Scientist: The target is a Mop domain-containing protein from Pseudomonadota.

Target sequence: MKTSARNVFSGKVSALTAGAINTEVEITTDGGDKLVAIVTQASVRELGLALGKEAFALVKAPWVILMADDGEVRFSARNQLKGTVQKTSRGAINTDVVLALAGGTQVHAVVTNEAVTELGLKEGSPATALIKASHVVLGVPA

Starting minibinder: SDEEAAREARFALMHPRIQNLRYGVFQQVLAAMREARRAGRADEPASKERVARIVRKVSDIMDLNKEFDETDDEGLKRRLLRRVEEIAS

The two are predicted to dock like this:
Amino acid sequence: MKTSARNVFSGKVSALTAGAINTEVEITTDGGDKLVAIVTQASVRELGLALGKEAFALVKAPWVILMADDGEVRFSARNQLKGTVQKTSRGAINTDVVLALAGGTQVHAVVTNEAVTELGLKEGSPATALIKASHVVLGVPA
Amino acid sequence: SDEEAAREARFALMHPRIQNLRYGVFQQVLAAMREARRAGRADEPASKERVARIVRKVSDIMDLNKEFDETDDEGLKRRLLRRVEEIAS
């Protein structure tokens, strides 16, 4: 599958929590990494999202925030994914960072060169990816 | 023309500018938390509300960044950048 999104998380629906207007959907990859999306109730019906359904989640790399500090602040970003920096690729203004999660998932983030320097991000560094559930796009196999 | 080239160059730099502003406000959250802890005021309602206000700015900027990325309308991109600059100031 080809897409402009750098991050494709493939797995199965492991939880659904219905709200008044939207549903929180959790995807668990084969390696055990979890990602939460917020979708409309219409999308749940249209895509047939149910426990055990095969699904994938798309997130664009520039929408990922990286932090090095494990802080005690609760963010509205439902996805706080701890990992280790696997690769950095410095460009003219931005650096592409690949974060490896415990379950083997790679998270791609595009951060400014200034942020990489200030955070001390290099290969082997621990880091956390912050991703808002409302920024995650869900799809199902055709 | 030189004016067209300048507009195109400024336009190409708007994506990194939003990302830098987002990072800067995120660092303000961490700084506010550390300051409150050093002062022994982390549990005070006023300190918690100050941190919460800055956290909301991060959340808002993340949404504006997404909207900026999703549009091809140059006028809207400029307005979104100005809005991010306001929140970050």

All structures and binding effects here, however plausible, are computed rather than measured.

The first trial is D69→V. What does that aspartate do?

Colleague: From the binder's second helix, it hydrogen-bonds to the target's W63 and rests against it. With valine, the design is expected to be a weaker binder than the start. No reliable pose emerges, but valine's inability to form that hydrogen bond is a plausible cause.

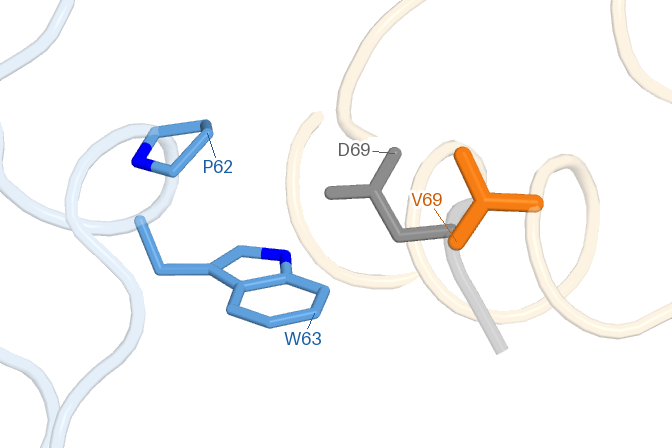
D69→V near target P62 and W63, with the old side chain gray, the new one orange and target residues blue. These views use one predicted model apiece and draw its polar contacts as dashes; the description keeps to bonds found in a majority of the models.

Scientist: What about M62→R, on the same helix?

Colleague: M62 lies against the target's I65 and K132. A weaker binder is expected, so methionine stays. The variant's placement is uncertain, though a charged group probably suits the greasy surface of I65 poorly, and K132 may repel it.

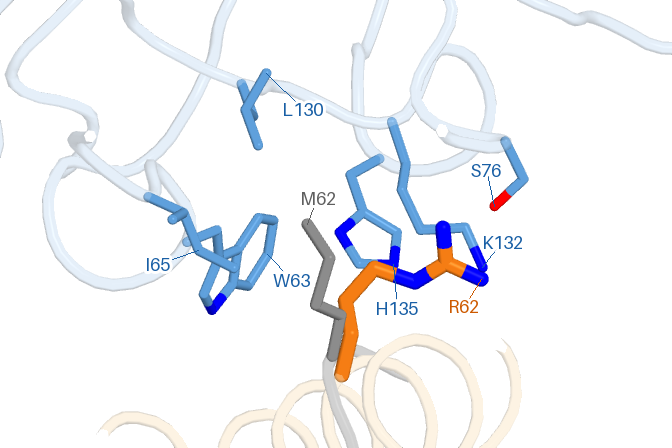
M62→R laid onto the earlier design's pose, with target I65, K132 and their neighbours.

Scientist: And R34→K, on the first helix?

Colleague: R34 has no lasting contact with the target. This variant is expected to bind about as well as the start and is not kept. Lysine makes no steady contact either, which likely explains the indifference.

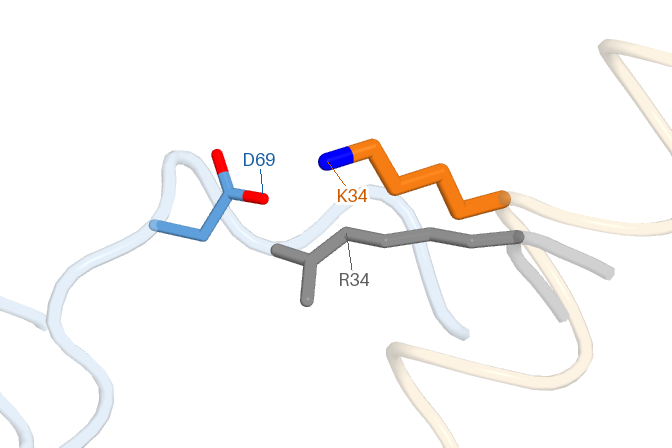
R34→K, shown with the target's D69.

Scientist: What does D63→L replace?

Colleague: An aspartate that forms a salt bridge with target K132 and a hydrogen bond with H135. The leucine version is expected to be a weaker binder. Its pose is unresolved, but a hydrocarbon side chain can supply neither interaction, which may be the cost.

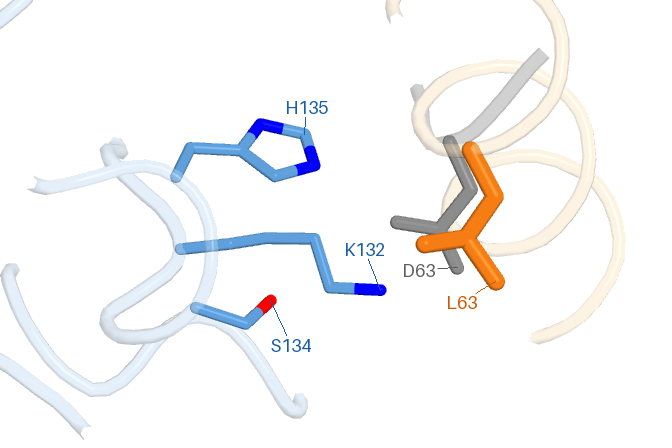
D63→L overlaid on the earlier design's pose, beside target K132, S134 and H135.

Scientist: F26→W enlarges an aromatic ring. Where does it sit?

Colleague: On the first helix, against a hydrophobic patch formed by target M67, F75 and L130. Predicted binding is about the same, so the start remains the running best. Without a dependable pose, I can't say how tryptophan fits.

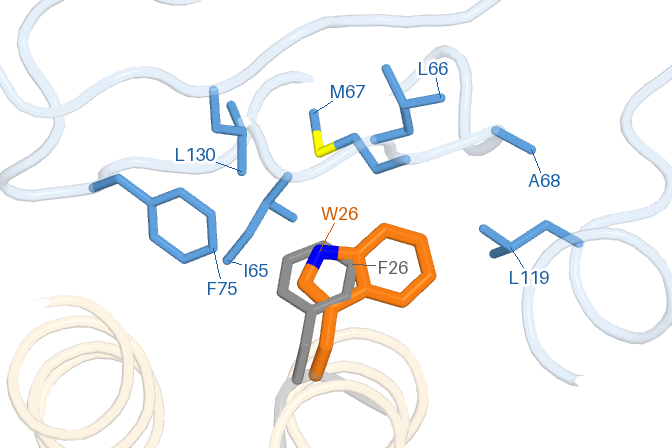
F26→W among target residues including I65, M67, F75 and L130.

Scientist: How does Y23→H fare?

Colleague: Y23, also on the first helix, leans on target A115, E118 and L119 and hydrogen-bonds to E118. The histidine variant is expected to be a much stronger binder and becomes the running best. H23 keeps all those contacts. Elsewhere, binder N65 gains a hydrogen bond to the backbone of target P62, and binder D69 trades its packing against W63 for a salt bridge with K60. Perhaps the smaller ring lets the whole binder settle more favorably.

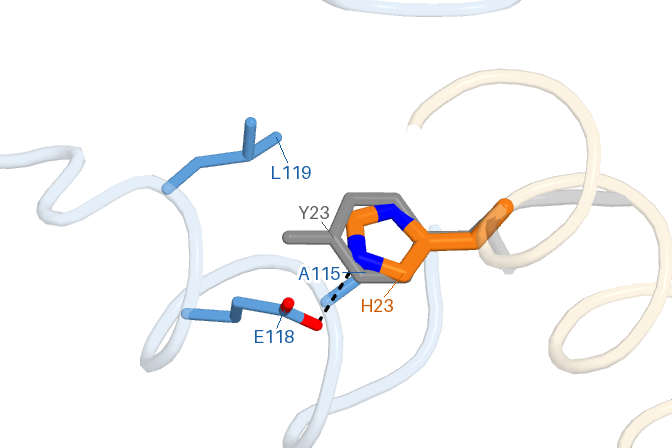
Y23→H beside target A115, E118 and L119.

Scientist: With H23 carried forward, what does E70→V do?

Colleague: E70, on the second helix, rests against target W63. Valine is expected to make a much weaker binder than the running best. There is no trustworthy pose, but a short, branched side chain may fail to reach the ring, and it suits a helix less well.

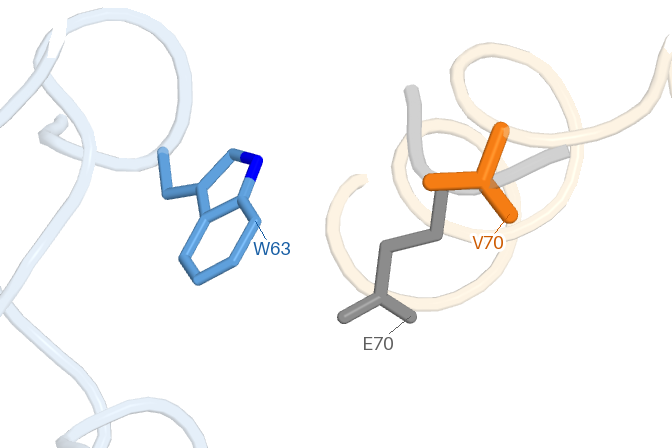
E70→V superimposed on the earlier design's pose, next to target W63.

Scientist: And E70→N, at that same contact with W63?

Colleague: The expectation is a weaker binder, so glutamate stays. Asparagine only grazes target K60 and W63. The new bonds from binder N65 and D69 disappear, and binder Q19 shifts its hydrogen bond from the backbone of target V110 to that of P62. Both replacements are shorter than glutamate, suggesting that reach matters.

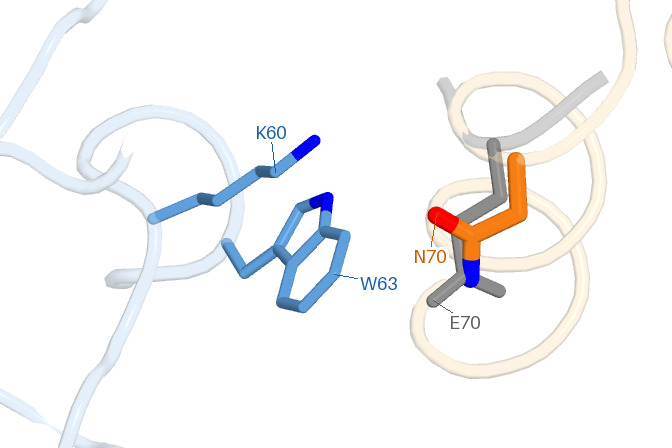
E70→N with target K60 and W63.

Scientist: What happens with D63→T?

Colleague: It replaces the aspartate bonded to target K132 and H135, and the result is expected to be a far weaker binder. The complex can't be modelled with confidence. Since polar threonine and nonpolar leucine both fall short, the negative charge probably matters.

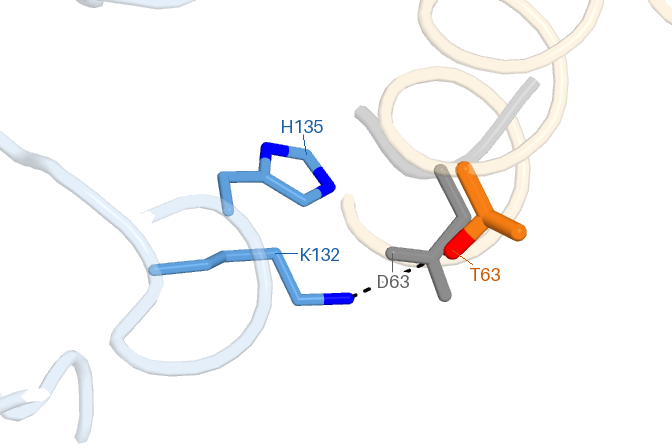
D63→T near target K132 and H135.

Scientist: How about F26→L?

Colleague: In the running best, F26 touches target I65, M67, F75 and L130. Little change in binding is expected, and phenylalanine is retained. Leucine holds only M67 and F75, and binder R22 loses its bond to the V64 backbone. Gains elsewhere may compensate, including binder V29 against target V73 and a salt bridge from binder R37 to E72.

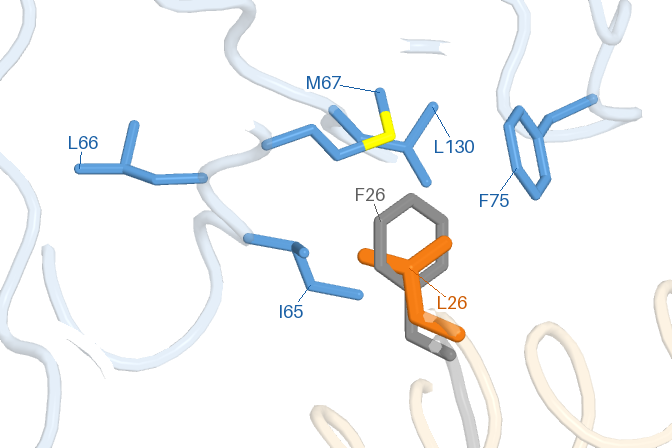
F26→L with target I65, L66, M67, F75 and L130.

Scientist: N65→Q lengthens the side chain bonded to the target's P62 backbone. Does that matter?

Colleague: It is expected to be neither a stronger nor a weaker binder, so N65 stays. Glutamine keeps the bond and adds packing against target W63, while binder D69 loses its salt bridge to K60. These and other shifts may cancel out.

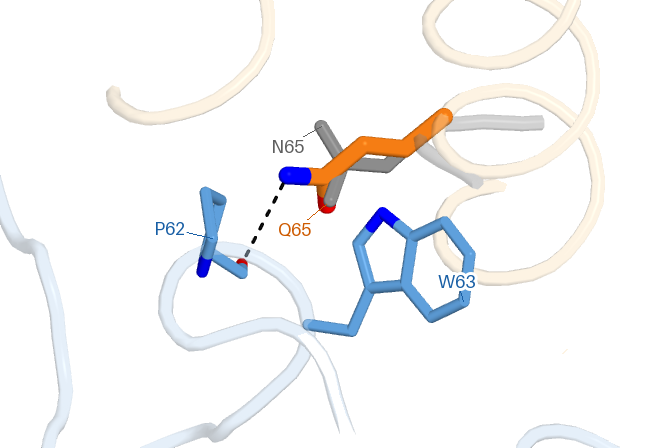
N65→Q beside target P62 and W63.

Scientist: And A6→R?

Colleague: A6 sits early in the first helix, with no steady hold on the target. The variant is expected to be a comparable binder and is set aside. Arginine finds no partner either, presumably because it is too far away.

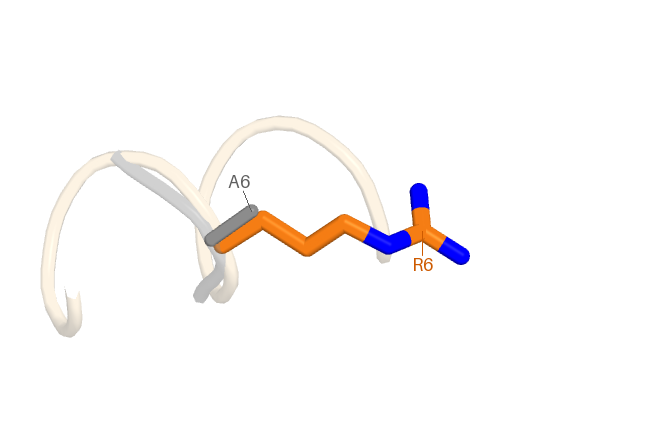
A6→R, with no target residue close enough to draw.

Scientist: What is the effect of K66→Q?

Colleague: K66, on the second helix, lies against target W63 and H135. A much weaker binder is expected. Yet glutamine keeps both contacts and adds a hydrogen bond to H135, so the local contacts don't explain it. The cost may lie in the missing charge or on the binder's first helix, where Q19 and R22 lose bonds to the backbone of target V110 and V64.

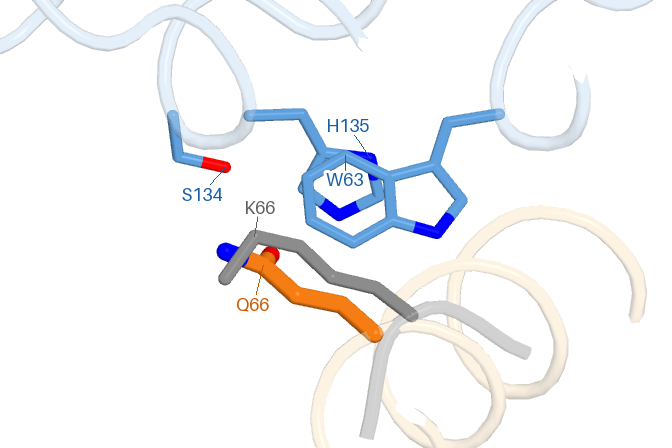
K66→Q near target W63, S134 and H135.

Scientist: What about P16→A?

Colleague: P16 sits within the first helix, touching target I93. With alanine the design is expected to be a stronger binder, and it becomes the running best. A16 merely brushes target I93 and T112, so added contact is an unlikely reason. Alanine may instead steady the helix, since it has the backbone hydrogen-bond donor that proline lacks.

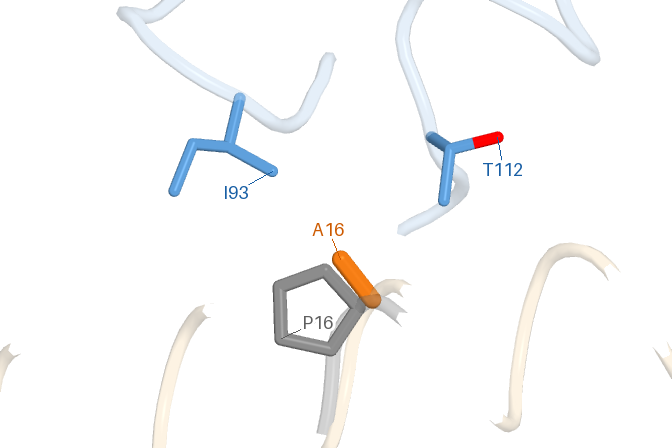
P16→A beside target I93 and T112.

Scientist: With A16 and H23 in place, how does M62→L compare?

Colleague: Here M62 rests on target I65. The mutation is expected to give a far weaker binder. Leucine still touches I65, but binder V55 leaves target F75 as L30 meets it, and the bonds from binder N65 to P62 and D69 to K60 vanish. Methionine's flexible, unbranched chain may seat the second helix in a way leucine can't.

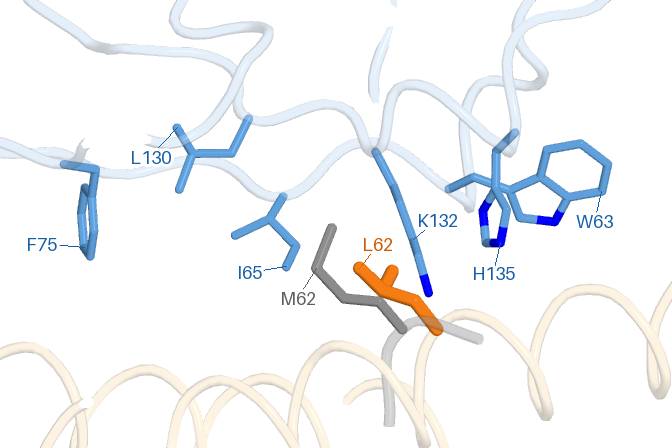
M62→L among target residues including W63, I65, F75 and K132.

Scientist: R22→K keeps the charge. What is the arginine doing?

Colleague: From the first helix, it hydrogen-bonds to the backbone of target P62 and V64 and lies against I65. The lysine variant is expected to be a much weaker binder. It keeps P62 and I65 but loses V64, while binder L13 and E70 come off target I93 and W63. Arginine's forked tip probably bridges backbone groups that lysine's amine cannot span.

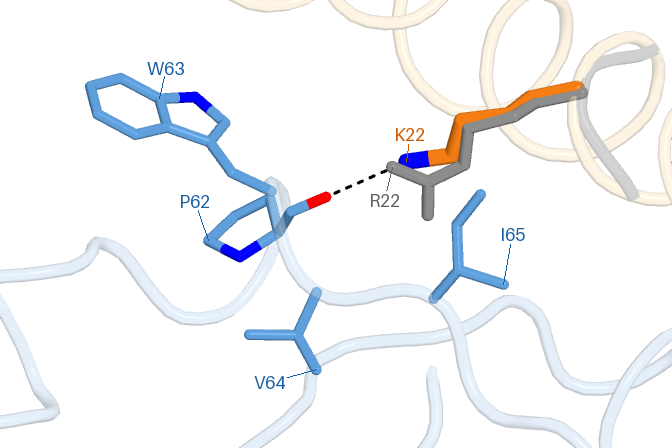
R22→K with target P62, W63, V64 and I65.

Scientist: And H15→W?

Colleague: H15, on the first helix, hardly reaches target P62. Tryptophan is expected to yield a weaker binder. It does press against target P62, N94 and V110, but binder L13 loses I93, Q19 moves its bond from V110 to P62, and N65 loses its own bond to P62. The bulky ring may displace more useful contacts than it adds.

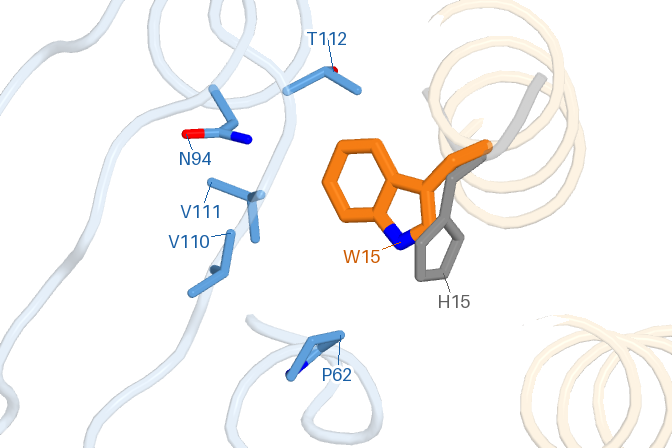
H15→W near target P62, N94, V110, V111 and T112.

Scientist: What does R22→F do to the design?

Colleague: It removes the arginine that bonds to the backbone of target P62 and V64, and a far weaker binder is expected. Phenylalanine still meets I65 but makes neither bond, and binder H23 loses its bond to E118. Together with the lysine result, this suggests that arginine's hydrogen-bonding geometry is what counts.

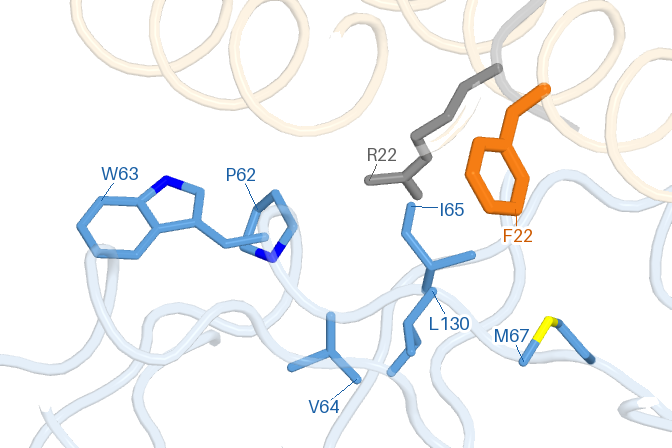
R22→F among target residues including P62, V64 and I65.

Scientist: Which design is best overall?

Colleague: The one carrying P16→A/Y23→H, which is expected to be a much stronger binder than the start and has a confidently modelled interface.

Final sequence: SDEEAAREARFALMHARIQNLRHGVFQQVLAAMREARRAGRADEPASKERVARIVRKVSDIMDLNKEFDETDDEGLKRRLLRRVEEIAS

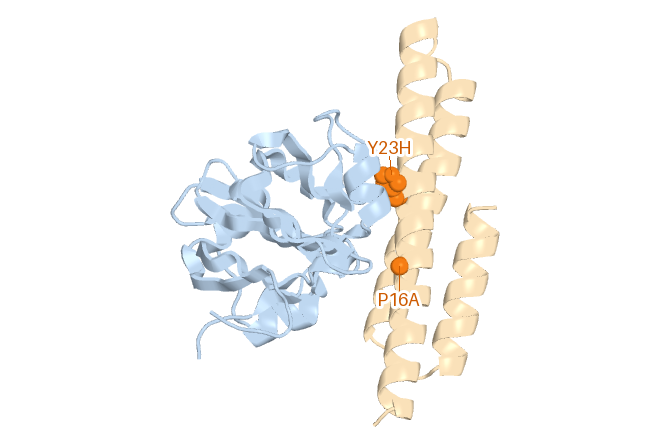
The whole final complex, with the target pale blue, the binder pale orange and the side chains of A16 and H23 as orange spheres.

Scientist: So what does this target want from a binder?

Colleague: On the binder's first helix, the predictions favor arginine at 22 to grip the backbone of target P62 and V64, histidine over tyrosine at 23 beside E118, and alanine over proline at 16. Position 26 covers the hydrophobic patch around target M67 and F75, where phenylalanine, leucine and tryptophan perform similarly.

On the second helix, they favor methionine at 62 against target I65 and aspartate at 63 for K132 and H135. Lysine at 66, aspartate at 69 and glutamate at 70 gather around target W63, while either asparagine or glutamine at 65 can bond to the P62 backbone.

They argue against removing the charges at 63, 66, 69 and 70, putting tryptophan at 15, or assuming that similar side chains are interchangeable at 22 and 62. Extra contacts at one position are no promise of stronger predicted binding when others are lost across the interface.